# Side-chain preferences of a nanobody against a NifU-like domain

A phenylalanine on a short stretch of helix is the landmark of the site examined here, with a valine beside it and an N-terminal tyrosine nearby. It belongs to the target, a NIF system FeS cluster assembly NifU N-terminal domain-containing protein from Chloroflexota.

Target sequence: MYSRDVAEHFVNPRNVGTIENADGFGKASGGIRCPEDMAYVWIRVDDDRIVEITHKTLGCPVAIAASSMTCVMAENKTLEEAEGITQVLVIEALGGVPEAKADSIVAVEALRQAIADYRERGGQRSGGEV

Starting binder, a nanobody of 125 residues: QVQLVESGGGLVQAGGSLRLSCAASGRTSSLIAMGWFRQAPGKEREFVAAIIVEDGSPYYADSVKGRFTISRDNAKNTVYLQMNSLKPEDTAVYYCAARGASEIGGIRASNWKYWGQGTQVTVSS

All structures and binding outcomes described here are computed, and none has been measured. Numbering is sequential along each chain rather than by an antibody scheme. Each mutant is made from the best binder so far, called the template, and compared with it.

## The CDR2 edge and the CDR3 loop

P58S replaces a CDR2 proline that rests against target M1. The mutant is predicted to engage the target far less strongly than the template. No reliable pose emerges, so the contacts cannot explain the loss, though proline may help hold CDR2 in shape.

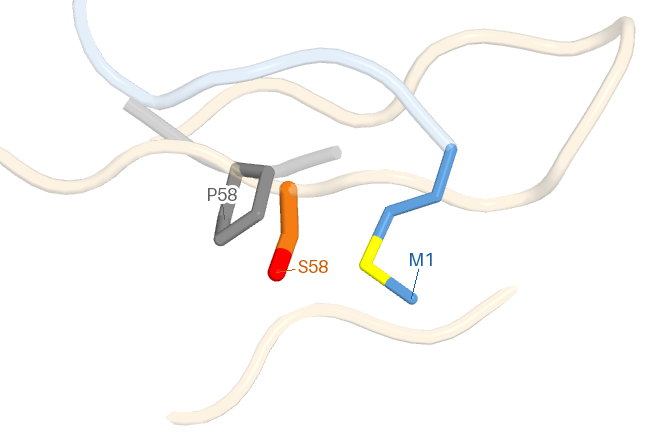
Close-up of P58S with target M1, showing the old side chain in gray, the new one in orange and the target in blue. Each close-up shows one of several predicted models, with close polar atoms joined by dashes; the description keeps to bonds found in a majority of the models.

I104F enlarges a CDR3 side chain that touches target I64. Here the mutation lowers predicted binding. The ring lies against target K56, T57 and L58 instead. Binder G106 gains a backbone hydrogen bond to target V11 while binder R99 loses one, suggesting that the loop rearranges at a net cost.

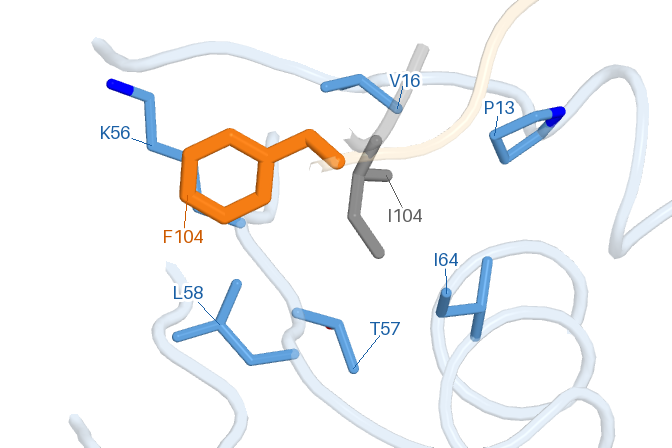
I104F with target P13, V16, K56, T57, L58 and I64.

I107V trims one carbon from a CDR3 residue lying against target V11 and N12. In the model, this makes for a much worse binder. The mutant cannot be placed with confidence, and a need for isoleucine's exact shape is only an inference.

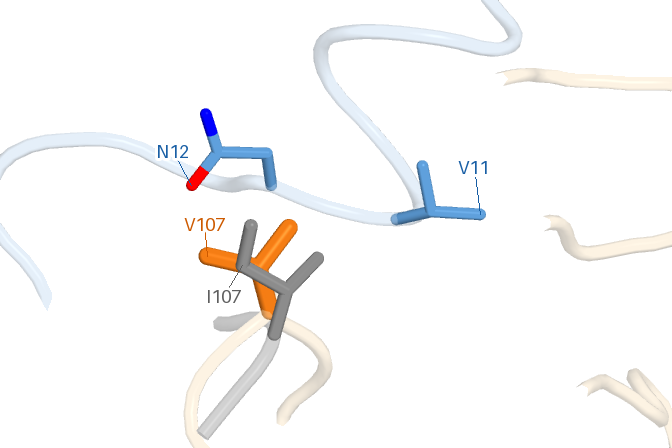
I107V with target V11 and N12.

G105P puts a ring where a CDR3 glycine only grazes target V11 and P13. The computed effect on binding is favorable, and G105P enters the template. Proline meets target P13 and V16, and binder G106 forms a backbone hydrogen bond with target V11, although binder I104 and I107 lose touch with target I64 and V11, respectively. Exchanging the most flexible residue for the most constrained probably steadies the loop.

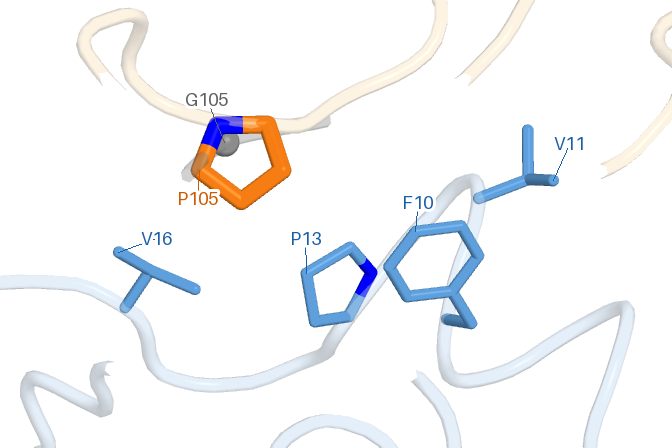
G105P with target F10, V11, P13 and V16.

## The target's N-terminus and the surroundings of F10

S57Y replaces a CDR2 serine that touches target Y2 and hydrogen-bonds to its backbone. Relative to the template, the modelled interaction is far weaker. Tyrosine reaches target S3, R4 and A7 but gives up that bond, and binder R99 and G106 lose theirs to target V11. The bulky ring may unseat the binder.

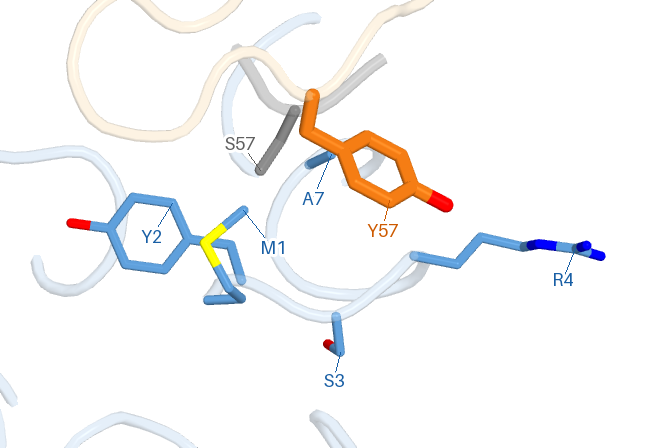
S57Y with target M1, Y2, S3, R4 and A7.

P105T exchanges the proline lying on target P13 and V16 for threonine. The result is expected to be a much looser binder than the template. No dependable pose is found, but the loss is consistent with a loop that relies on proline's constraint.

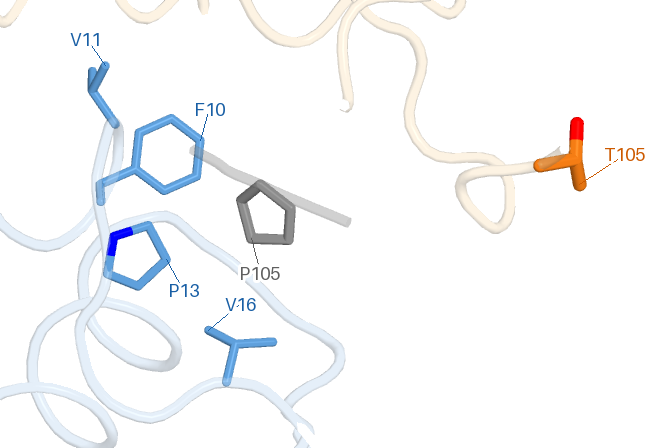
P105T laid onto the earlier design's pose, with target F10, V11, P13 and V16.

I32Q introduces an amide in CDR1, where isoleucine touches target F10. This mutant is predicted to engage the target far more strongly, and I32Q joins G105P in the template. Glutamine keeps the F10 contact and adds a hydrogen bond to the backbone of target G59. Its methylenes likely suit the aromatic ring, while its polar tip does what isoleucine cannot.

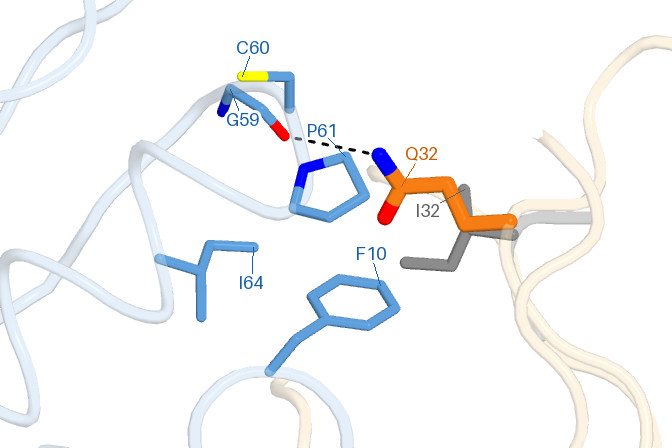
I32Q with target F10, G59, C60, P61 and I64.

S57D places a charge where serine bonds to the backbone of target Y2. Here predicted binding falls sharply. Aspartate keeps the bond and touches target M1 and Y2, so the contacts do not account for the fall. Taken with S57Y, the result suggests that this position needs to be both small and neutral.

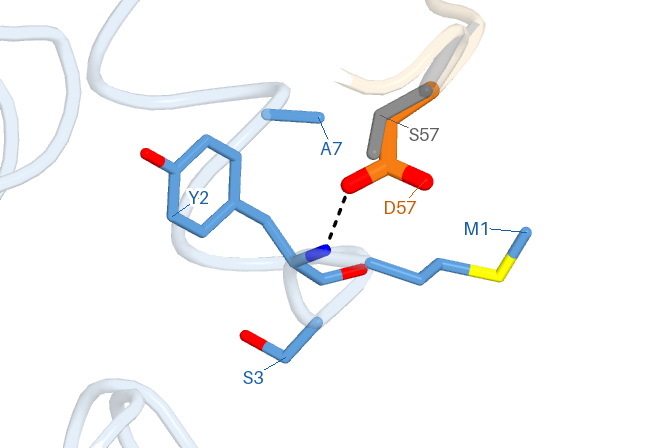
S57D with target M1, Y2, S3 and A7.

P105I substitutes a branched hydrocarbon for the proline, which in the current template touches target P13. This makes for a far worse binder in the model. Isoleucine retains P13 and adds target I64, so nonpolar contact alone apparently cannot replace proline's backbone geometry.

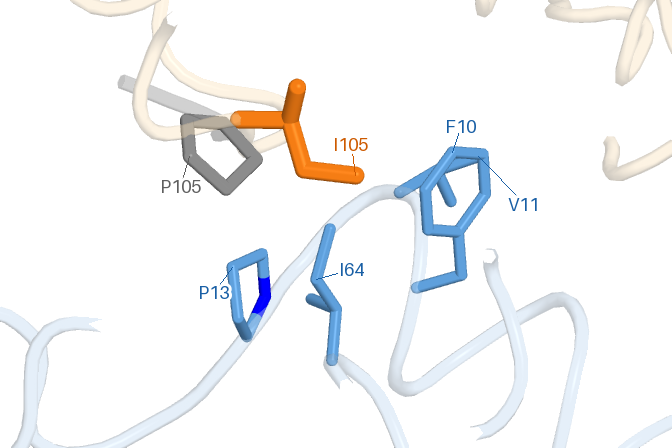
P105I with target F10, V11, P13 and I64.

P105S puts a small polar residue in place of the same proline beside target P13. Its computed effect on binding is strongly unfavorable. Serine makes no lasting contact with the target, and presumably leaves the loop more mobile as well.

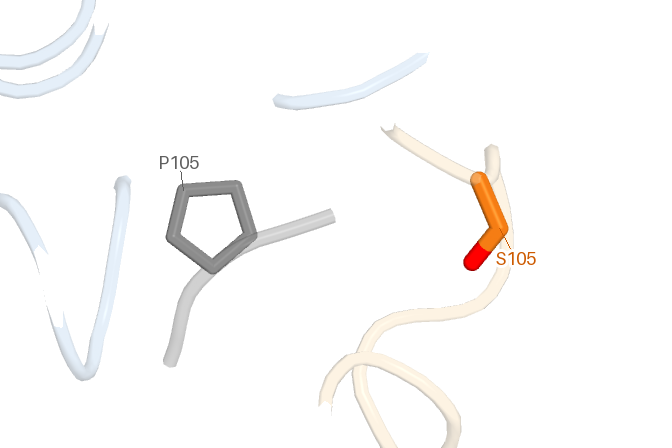
P105S, with the old binder laid onto the new pose.

## The acidic CDR2 tip and the CDR3 face

D55S removes the charge from a CDR2 aspartate that touches target Y2 and bonds to its backbone. The modelled interaction is about as strong as before, and the template keeps aspartate. Serine loses the bond but still touches Y2, while binder E54 gains contact with target Y2 and P61, perhaps in compensation.

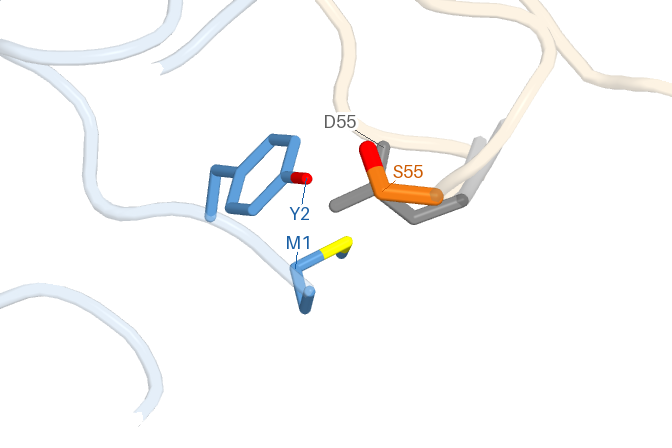
D55S with target M1 and Y2.

I107W brings an indole to the position that meets target V11 and N12. The mutant is expected to bind much more loosely than the template. It yields no trustworthy pose, but since the smaller valine also fares badly, the position seems to demand a close fit.

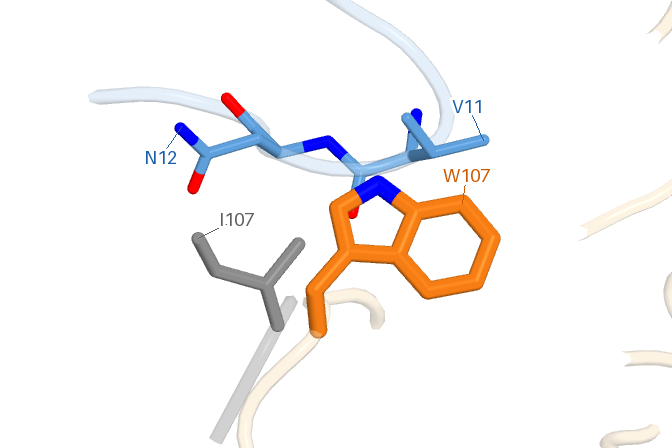
I107W with target V11 and N12.

E54D shortens a CDR2 glutamate that hydrogen-bonds to target Y2 and forms a salt bridge with target K101. The mutant is predicted to engage the target about as strongly as the template, which stays unchanged. Aspartate keeps the hydrogen bond and rests against Y2 but loses the salt bridge, which may therefore contribute little.

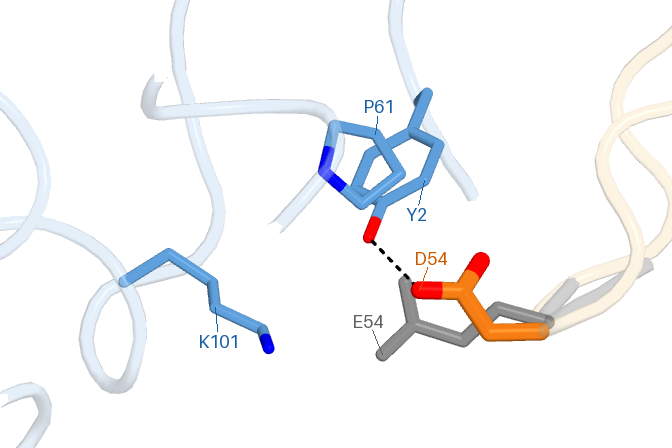
E54D with target Y2, P61 and K101.

P105W replaces the proline on target P13 with the largest side chain. Here computed binding drops steeply. Tryptophan lies against target L58 instead, while target V11 loses its packing with binder R99 and its hydrogen bond with binder G106. Once more, the loop's shape appears to depend on proline.

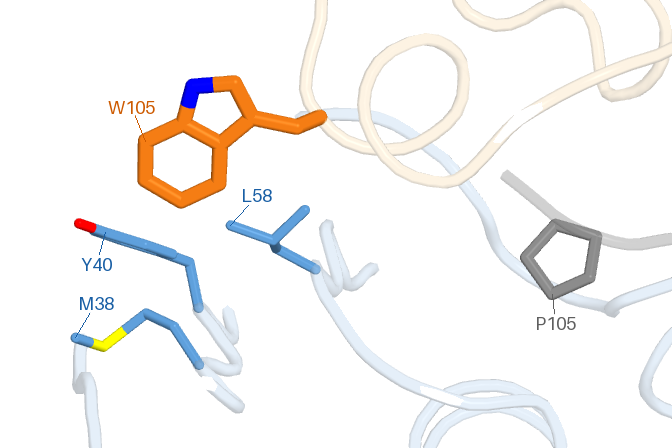
P105W, with the old binder laid onto the new pose, and target M38, Y40 and L58.

## The target's strands and backbone sites

E103M makes a hydrophobic residue of a CDR3 glutamate that has no persistent target contact. The model rates it a better binder, and E103M is carried forward with I32Q and G105P. Methionine settles against Y40, K56 and L58 on the target's strands. Binder Y59 also gains target N12, though binder G106 loses its bond to target V11. A flexible nonpolar chain plausibly suits this patch of aromatic ring, lysine stem and leucine.

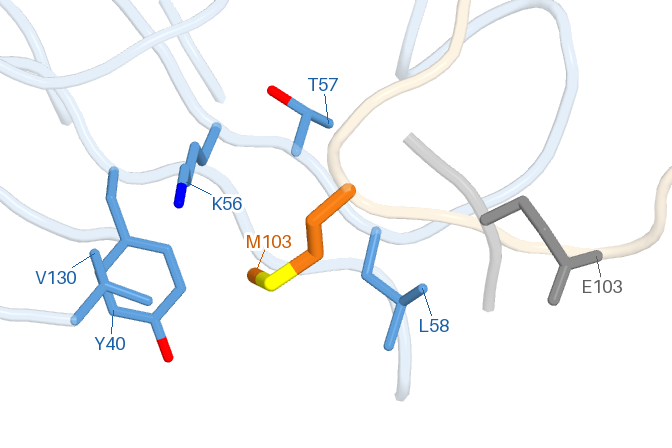
E103M, with the old binder laid onto the new pose, and target Y40, K56, T57 and L58.

Q32K puts a positive charge where glutamine touches target F10 and bonds to target G59. The predicted effect on binding is highly unfavorable. Without a credible pose the cause is uncertain, but a charge may be costlier to bury here than either an amide or the original isoleucine.

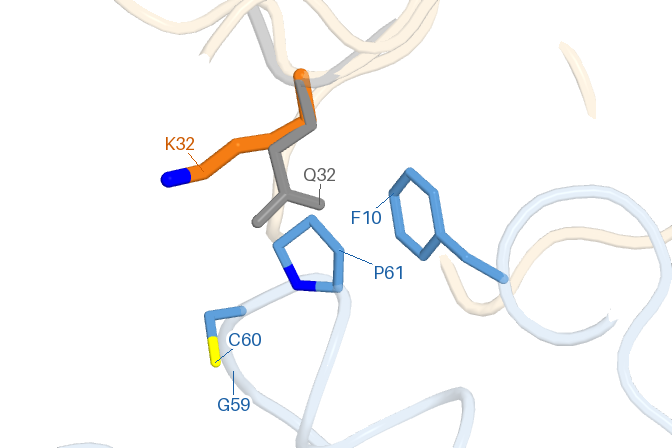
Q32K with target F10, G59, C60 and P61.

D55E lengthens the aspartate that now touches target M1 and Y2 and bonds to the Y2 backbone. The modelled interaction is neither appreciably stronger nor weaker, and the template stands. Glutamate makes the same contacts, and binder E54 picks up target P61. Together with D55S, this points to a tolerant position.

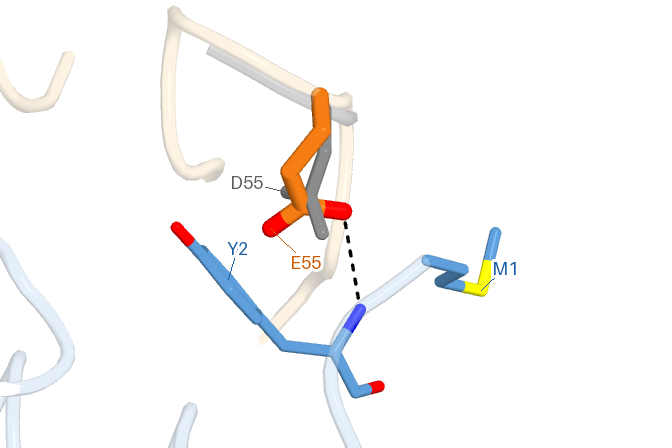
D55E with target M1 and Y2.

R99L replaces a CDR3 arginine that touches target V11 and hydrogen-bonds to the backbone of target F10 and V11. The resulting binder is expected to be far looser than the template. Leucine touches F10, but its side chain cannot form either bond, and binder M103 slips off target Y40 and L58. New contacts from binder P105 and G106 apparently fail to make up for these losses.

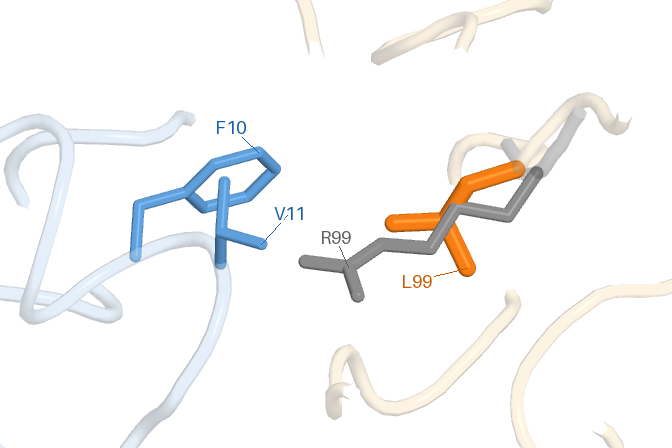
R99L with target F10 and V11.

## The interface as a whole

The best design carries I32Q, E103M and G105P. It is predicted to bind far better than the starting nanobody, and its interface is modelled with confidence.

Final sequence: QVQLVESGGGLVQAGGSLRLSCAASGRTSSLQAMGWFRQAPGKEREFVAAIIVEDGSPYYADSVKGRFTISRDNAKNTVYLQMNSLKPEDTAVYYCAARGASMIPGIRASNWKYWGQGTQVTVSS

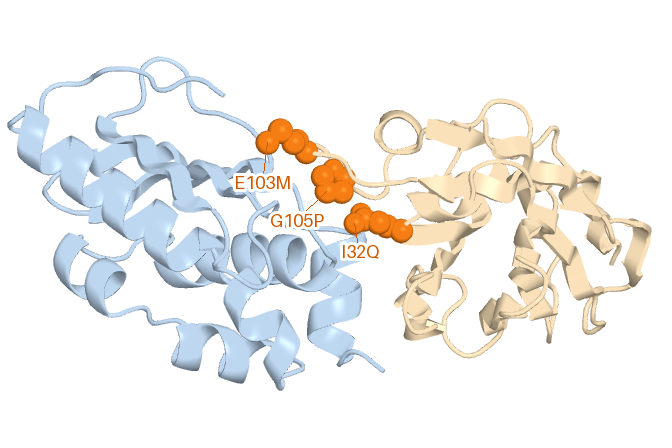
The whole final complex, with the target in pale blue, the binder in pale orange and the side chains that differ from the start as orange spheres.

The predictions favor a binder that surrounds target F10 and V11 with nonpolar surface and hydrogen-bonds to the nearby backbone. Binder F47, A50, I52 and Y59 supply much of that surface, although no mutant tests them. Among the tested binder positions, the preferences are a neutral amide at 32 for target F10 and G59, arginine at 99 for the helix backbone, and methionine at 103 for the strands. CDR3 also does best with proline at 105 and isoleucine at 104 and 107, and CDR2 with a small neutral serine at 57 and proline at 58. Positions 54 and 55 accept the modest changes tried.

The predictions argue against replacing either proline, giving up the arginine, resizing I107, placing the tested aromatics at 57 or 104, and introducing a positive charge at 32 or a negative one at 57.